Side-chain recognition between a minibinder and a plant importin domain

A helical surface that mixes exposed hydrocarbon with charged groups poses a double problem: a partner must cover the greasy side chains without stranding the charges away from water. The target here, an importin N-terminal domain-containing protein from flowering plants (Mesangiospermae), presented such a surface, with leucines, methionines and a tryptophan lying among acidic and basic residues.

Target sequence: MALSESDLPAIYSFLTNSLSGDENVRKPAEEALAQCESRPGFCSCLMEIIGAKHLANQVDVRLMASLYFKNSINRYWRKRRDSS

Starting 76-residue minibinder: GLSEHEMRKIFFKLVLQILPMPEERLKRILADPDISEEELVAIMKERAAKVKAEAAASGDKTKVAAVERFEREAFQ

Predicted structure:
Amino acid sequence: MALSESDLPAIYSFLTNSLSGDENVRKPAEEALAQCESRPGFCSCLMEIIGAKHLANQVDVRLMASLYFKNSINRYWRKRRDSS
Amino acid sequence: GLSEHEMRKIFFKLVLQILPMPEERLKRILADPDISEEELVAIMKERAAKVKAEAAASGDKTKVAAVERFEREAFQ
């Protein structure tokens, strides 16, 4: 169940909703993002959002994408370090 | 594959492109192969603080919260 370019609108929506002060909007988005974290292609989708020039004014969404990207990289490196 | 150090530098340079700064300053930072991770972190904290201050002044609570979360989590 790999993520691809066709999943970008959904991931963008999850990131936007994760910033909401309304828990009925925020919590489902956070759960959806948590489900994406283990799927192949998630980091690629995040990089697309981070680098999207048409989103330049949406610093908040792009910063959230960067945090999920960092967490995915840290998880990858932690696994390699711990399994040696 | 890339080493952990190389991936961390890629991450920091990506983040700097999100945080507004003068184009000339960004070019020099991105072109500097000797810049340390500590220096990149300091620059990111400086720019995040400015973005947060501007968002607070404009009443953009969502952006303030996003920057505050970034400040707590990005450097761990």

All structures and binding outcomes described here were predicted, and none was measured. The starting binder met the target through helices 1 and 4. Each step made one swap in the incumbent, the best design so far, and was judged against it.

The first step, A65T, was predicted to boost binding. Ala65, on binder helix 4, had made no steady contact, whereas threonine rested against target Leu19, which binder Ala66 now reached as well. The larger, branched side chain probably helped to cover this leucine. The variant became the incumbent.

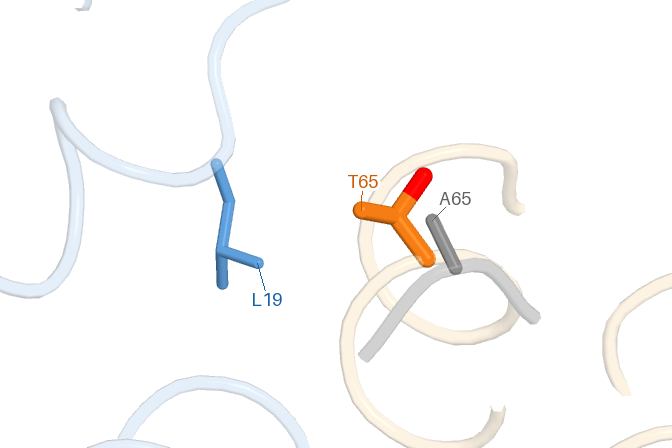
A65T is shown with the old side chain in gray, the new one in orange and target Leu19 in blue. The close-ups each come from a single predicted structure, whose polar contacts are dashed; a bond that most other predictions lack is treated as absent in the text.

A74L ranked lower and was set aside. In the loop after helix 4, alanine had only grazed target Leu67 and Lys70, while leucine pressed against target Lys70 and Trp77. Hydrogen bonds from binder Glu73 and Glu4 to those two residues disappeared, suggesting that the added bulk displaced useful polar contacts.

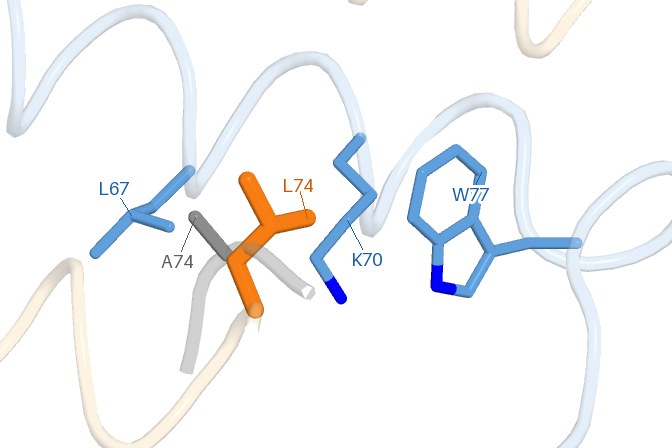
A74L is shown beside target Leu67, Lys70 and Trp77.

V51Y, on helix 3, was inferior by the score. Tyrosine lay against target Val59, which valine had scarcely reached. The contacts offered no clear reason for the decline, although a large ring may have been awkward to accommodate there.

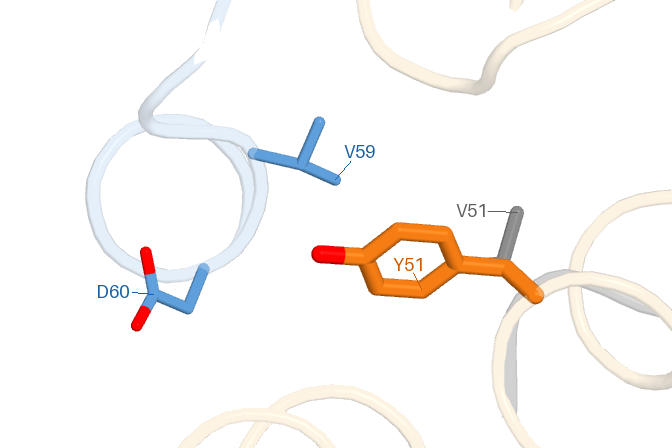
V51Y is shown with target Val59 and Asp60.

The swap K63H was predicted to diminish binding sharply. Lys63, on binder helix 4, had hovered near target Asn57, Val59 and Asp60. Histidine settled against the latter two and formed a hydrogen bond with the aspartate. These apparently favorable contacts did not explain so large a loss.

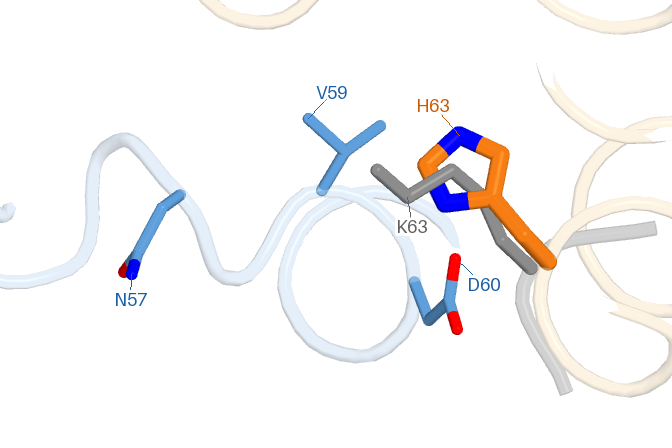
K63H appears alongside target Asn57, Val59 and Asp60.

E4V left the ranking about where it was. The glutamate on helix 1 had leaned on target Trp77, hydrogen-bonded to it and formed a salt bridge with target Arg81. Valine kept only the packing against the tryptophan, so the polar links probably contributed little, as is common where water competes for them. The incumbent retained Glu4.

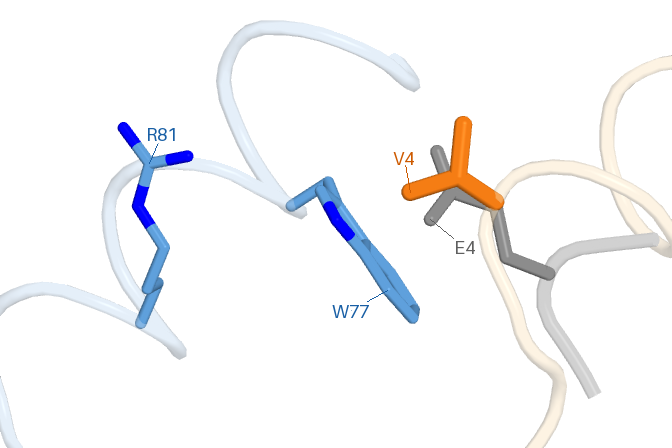
E4V is shown with target Trp77 and Arg81.

With I18K, the design ranked far lower. Ile18 of binder helix 1 had nestled among target Ile50, Val59, Arg62 and Leu63, and the lysine variant could not be placed on the target with confidence. A likely cause was the cost of bringing a positive charge into a largely hydrophobic pocket bordered by arginine.

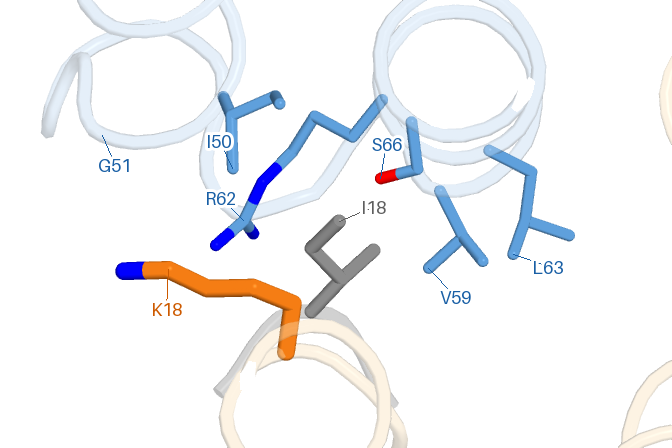
I18K is shown with target Ile50, Val59, Arg62, Leu63 and their neighbors.

S3G made no appreciable difference to the score and was not kept. In the loop before helix 1, serine and glycine both merely brushed target Trp77. Binder Glu4 lost its hydrogen bond to that residue, again without evident cost.

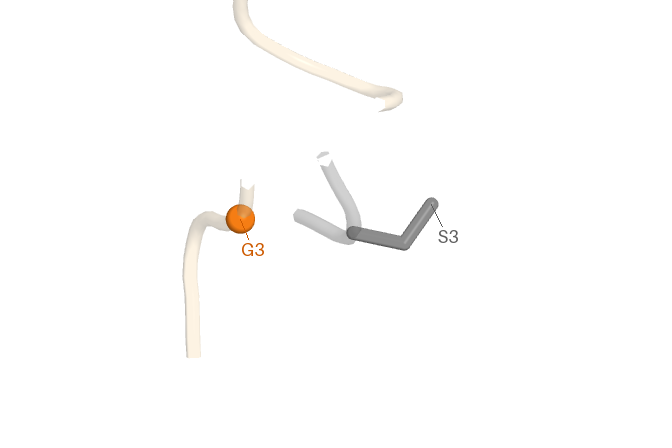
S3G is shown with the old binder laid onto the new pose and no target residue near enough to draw.

K63L proved superior by the score and was carried forward. Where lysine had made only glancing contact, leucine packed against target Val59 and Asp60. Binder Phe70 gained contact with target Leu67, as it had in several losing variants, while binder Glu73 lost contact with that leucine and Glu4 lost its hydrogen bond. Since histidine had reached the same target residues and fared badly, the benefit probably depended on leucine's aliphatic character or shape, beyond simply filling the space.

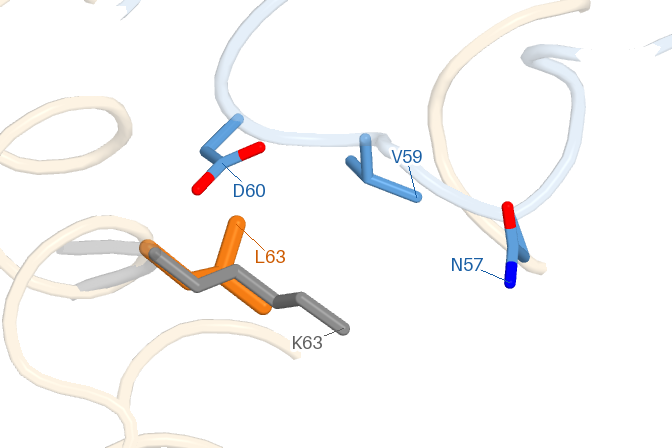
K63L appears alongside target Asn57, Val59 and Asp60.

F75Y ranked level with the new incumbent, which stayed in place. Neither ring made steady contact with the target from the binder's terminal loop, so the added hydroxyl apparently had nothing to engage.

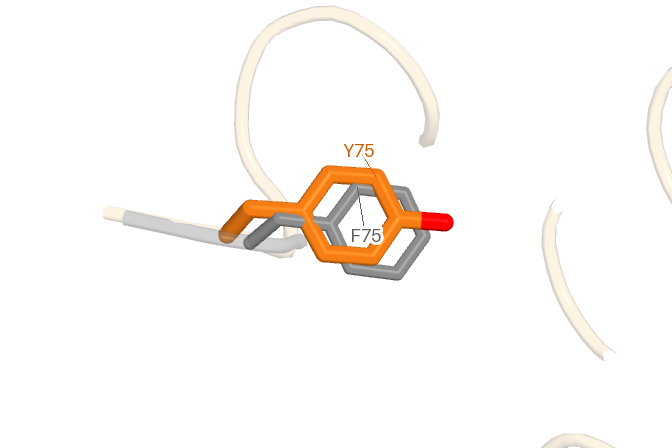
F75Y is shown with no target residue close enough to draw.

R69I was predicted to leave binding essentially unchanged. Isoleucine at this helix 4 position lay against target Met64, as arginine had, although binder Thr62 slipped away from target Leu19. The hydrocarbon part of the arginine may therefore have mattered more than its charge. The swap was not retained.

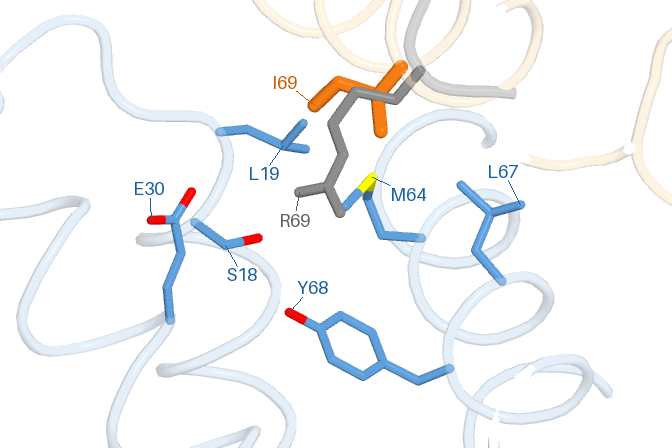
R69I is shown with target Ser18, Leu19, Glu30, Met64, Leu67 and Tyr68.

Q17V, on helix 1, was neither superior nor inferior by the score. Glutamine and valine each only skimmed target Arg62. Binder Ile18 lost its contact with target Val59, and binder Ala66 its contact with target Leu19, without a clear penalty. Gln17 stayed in the binder.

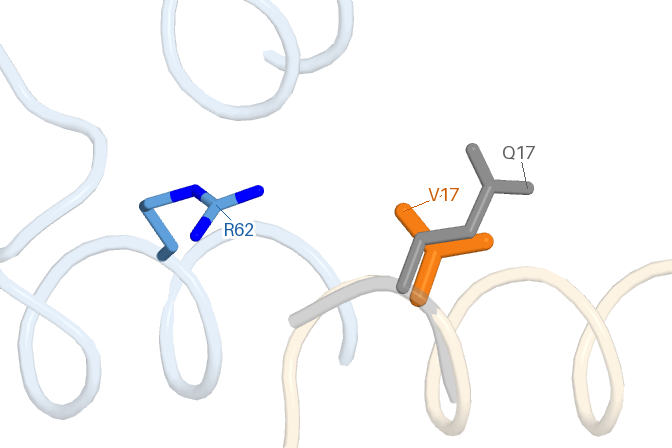
Q17V is shown beside target Arg62.

R69K ranked about the same as the incumbent and was not adopted. Lysine preserved the contact with target Met64 and added one with target Leu67. Arginine, isoleucine and lysine thus served comparably, perhaps because each could lay a stretch of hydrocarbon against the methionine.

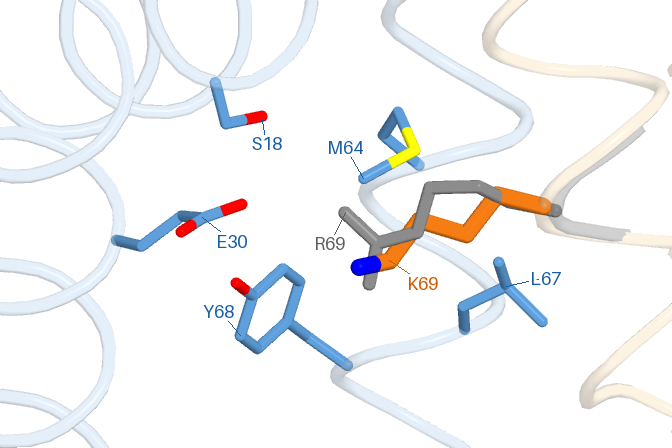
R69K is shown with target Ser18, Glu30, Met64, Leu67 and Tyr68.

Predicted binding hardly moved with T62R. On helix 4, threonine had touched target Leu19 and donated a hydrogen bond to target Asp60. Arginine kept the leucine contact, lay along the aspartate and formed a salt bridge with it. One polar partner for the carboxylate seemed as serviceable as the other, and the threonine remained.

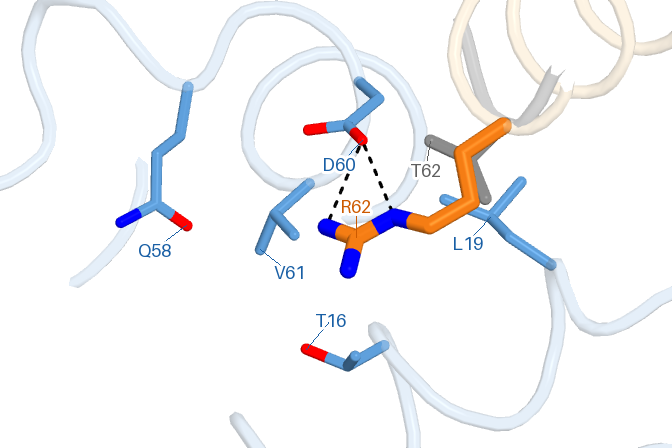
T62R is shown with target Leu19, Asp60 and nearby residues.

A66G was predicted to diminish binding. The methyl group of Ala66, on binder helix 4, had fitted among target Leu19, Asp60 and Met64, whereas glycine made only marginal contacts. New packing by binder Leu14 on target Phe69 and by binder Glu73 on target Leu67 did not compensate. The swap probably left a gap at the interface, and glycine's flexibility may also have weakened the helix.

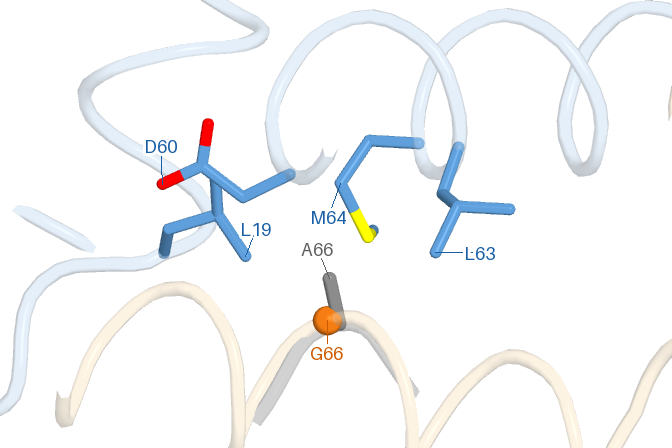
A66G is shown amid target Leu19, Asp60, Leu63 and Met64.

S3L scored on a par with the incumbent and was left out. Leucine leaned on target Trp77, which serine had hardly reached, but binder Glu4 gave up its own packing on that ring. One contact appeared simply to replace another.

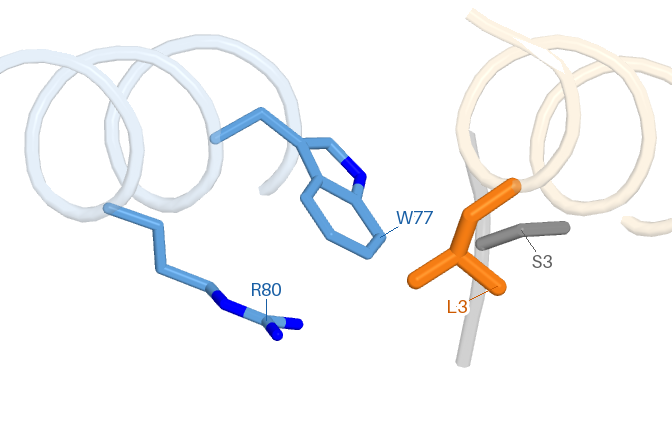
S3L is shown with target Trp77 and Arg80.

T65A, which restored the starting residue, ranked lower. Alanine did not maintain the contact with target Leu19. In addition, binder Thr62 exchanged its hydrogen bond to target Asp60 for simple packing, and binder Ala66 parted from target Met64. The result agreed with the first step and suggested that Thr65, which was kept, helped to seat this stretch of helix 4.

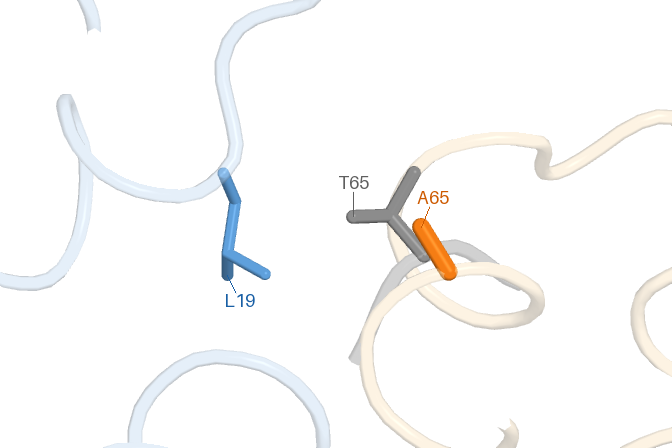
T65A is shown beside target Leu19.

M44T ranked higher and became the incumbent. Neither methionine nor threonine at this helix 3 position made steady contact with the target. Elsewhere, binder Val67 gained packing against target Leu63, binder Ile18 lost contact with target Val59, and binder Arg8 approached the like charge of target Lys70. These mixed changes did not clearly account for the gain, which may have arisen indirectly through the arrangement of the binder's helices.

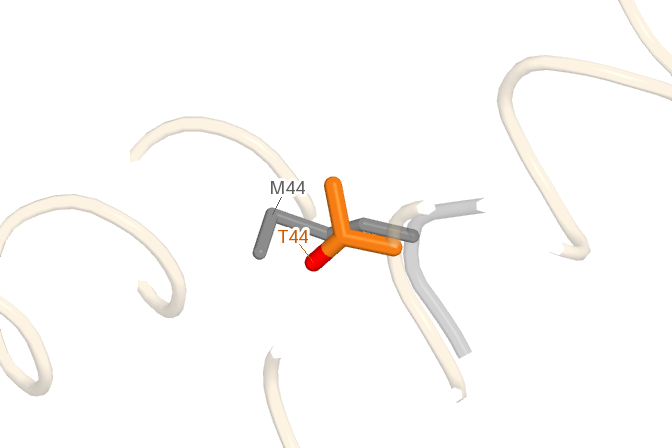
M44T is shown with no target residue near enough to draw.

The best design overall combined M44T+K63L+A65T. It ranked far higher than the start, and its interface was predicted with confidence.

Final sequence: GLSEHEMRKIFFKLVLQILPMPEERLKRILADPDISEEELVAITKERAAKVKAEAAASGDKTLVTAVERFEREAFQ

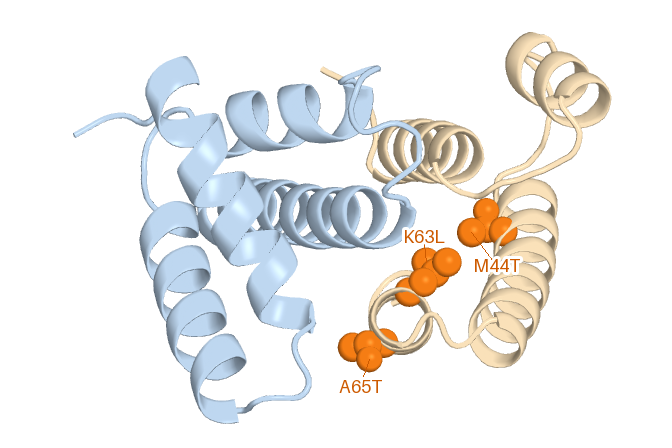
The whole final complex is shown with the target in pale blue, the binder in pale orange and the side chains that differ from the start as orange spheres.

Taken together, the predictions favored a binder that laid two largely hydrophobic helical faces on this target. On helix 1, Ile18 sat among target Ile50, Arg62 and Leu63, where a nonpolar side chain appeared to be needed. Binder Met7, Phe11 and Leu14 extended that face across target Ile73, Ser66, Lys70 and Met47, and Val67 and Phe70 of helix 4 together covered target Leu63 and Leu67, although none of these five was varied.

Along the rest of helix 4, the preferred pattern was leucine at position 63 against target Val59 and Asp60, threonine at 65 against target Leu19, and alanine at 66 tucked between target Leu19 and Met64. Position 62 accepted either threonine or arginine as a polar partner for target Asp60. Position 69 tolerated varied side chains that reached target Met64, though in the final model its arginine also bonded to target Glu30 and the backbone of target Ser18. Away from the interface, threonine was preferred to methionine at 44, while binder positions 3, 4, 17 and 75 were indifferent to the swaps tried. The predictions weighed most heavily against lysine at 18 and histidine at 63, and also against glycine at 66, alanine at 65, and the added bulk of tyrosine at 51 or leucine at 74.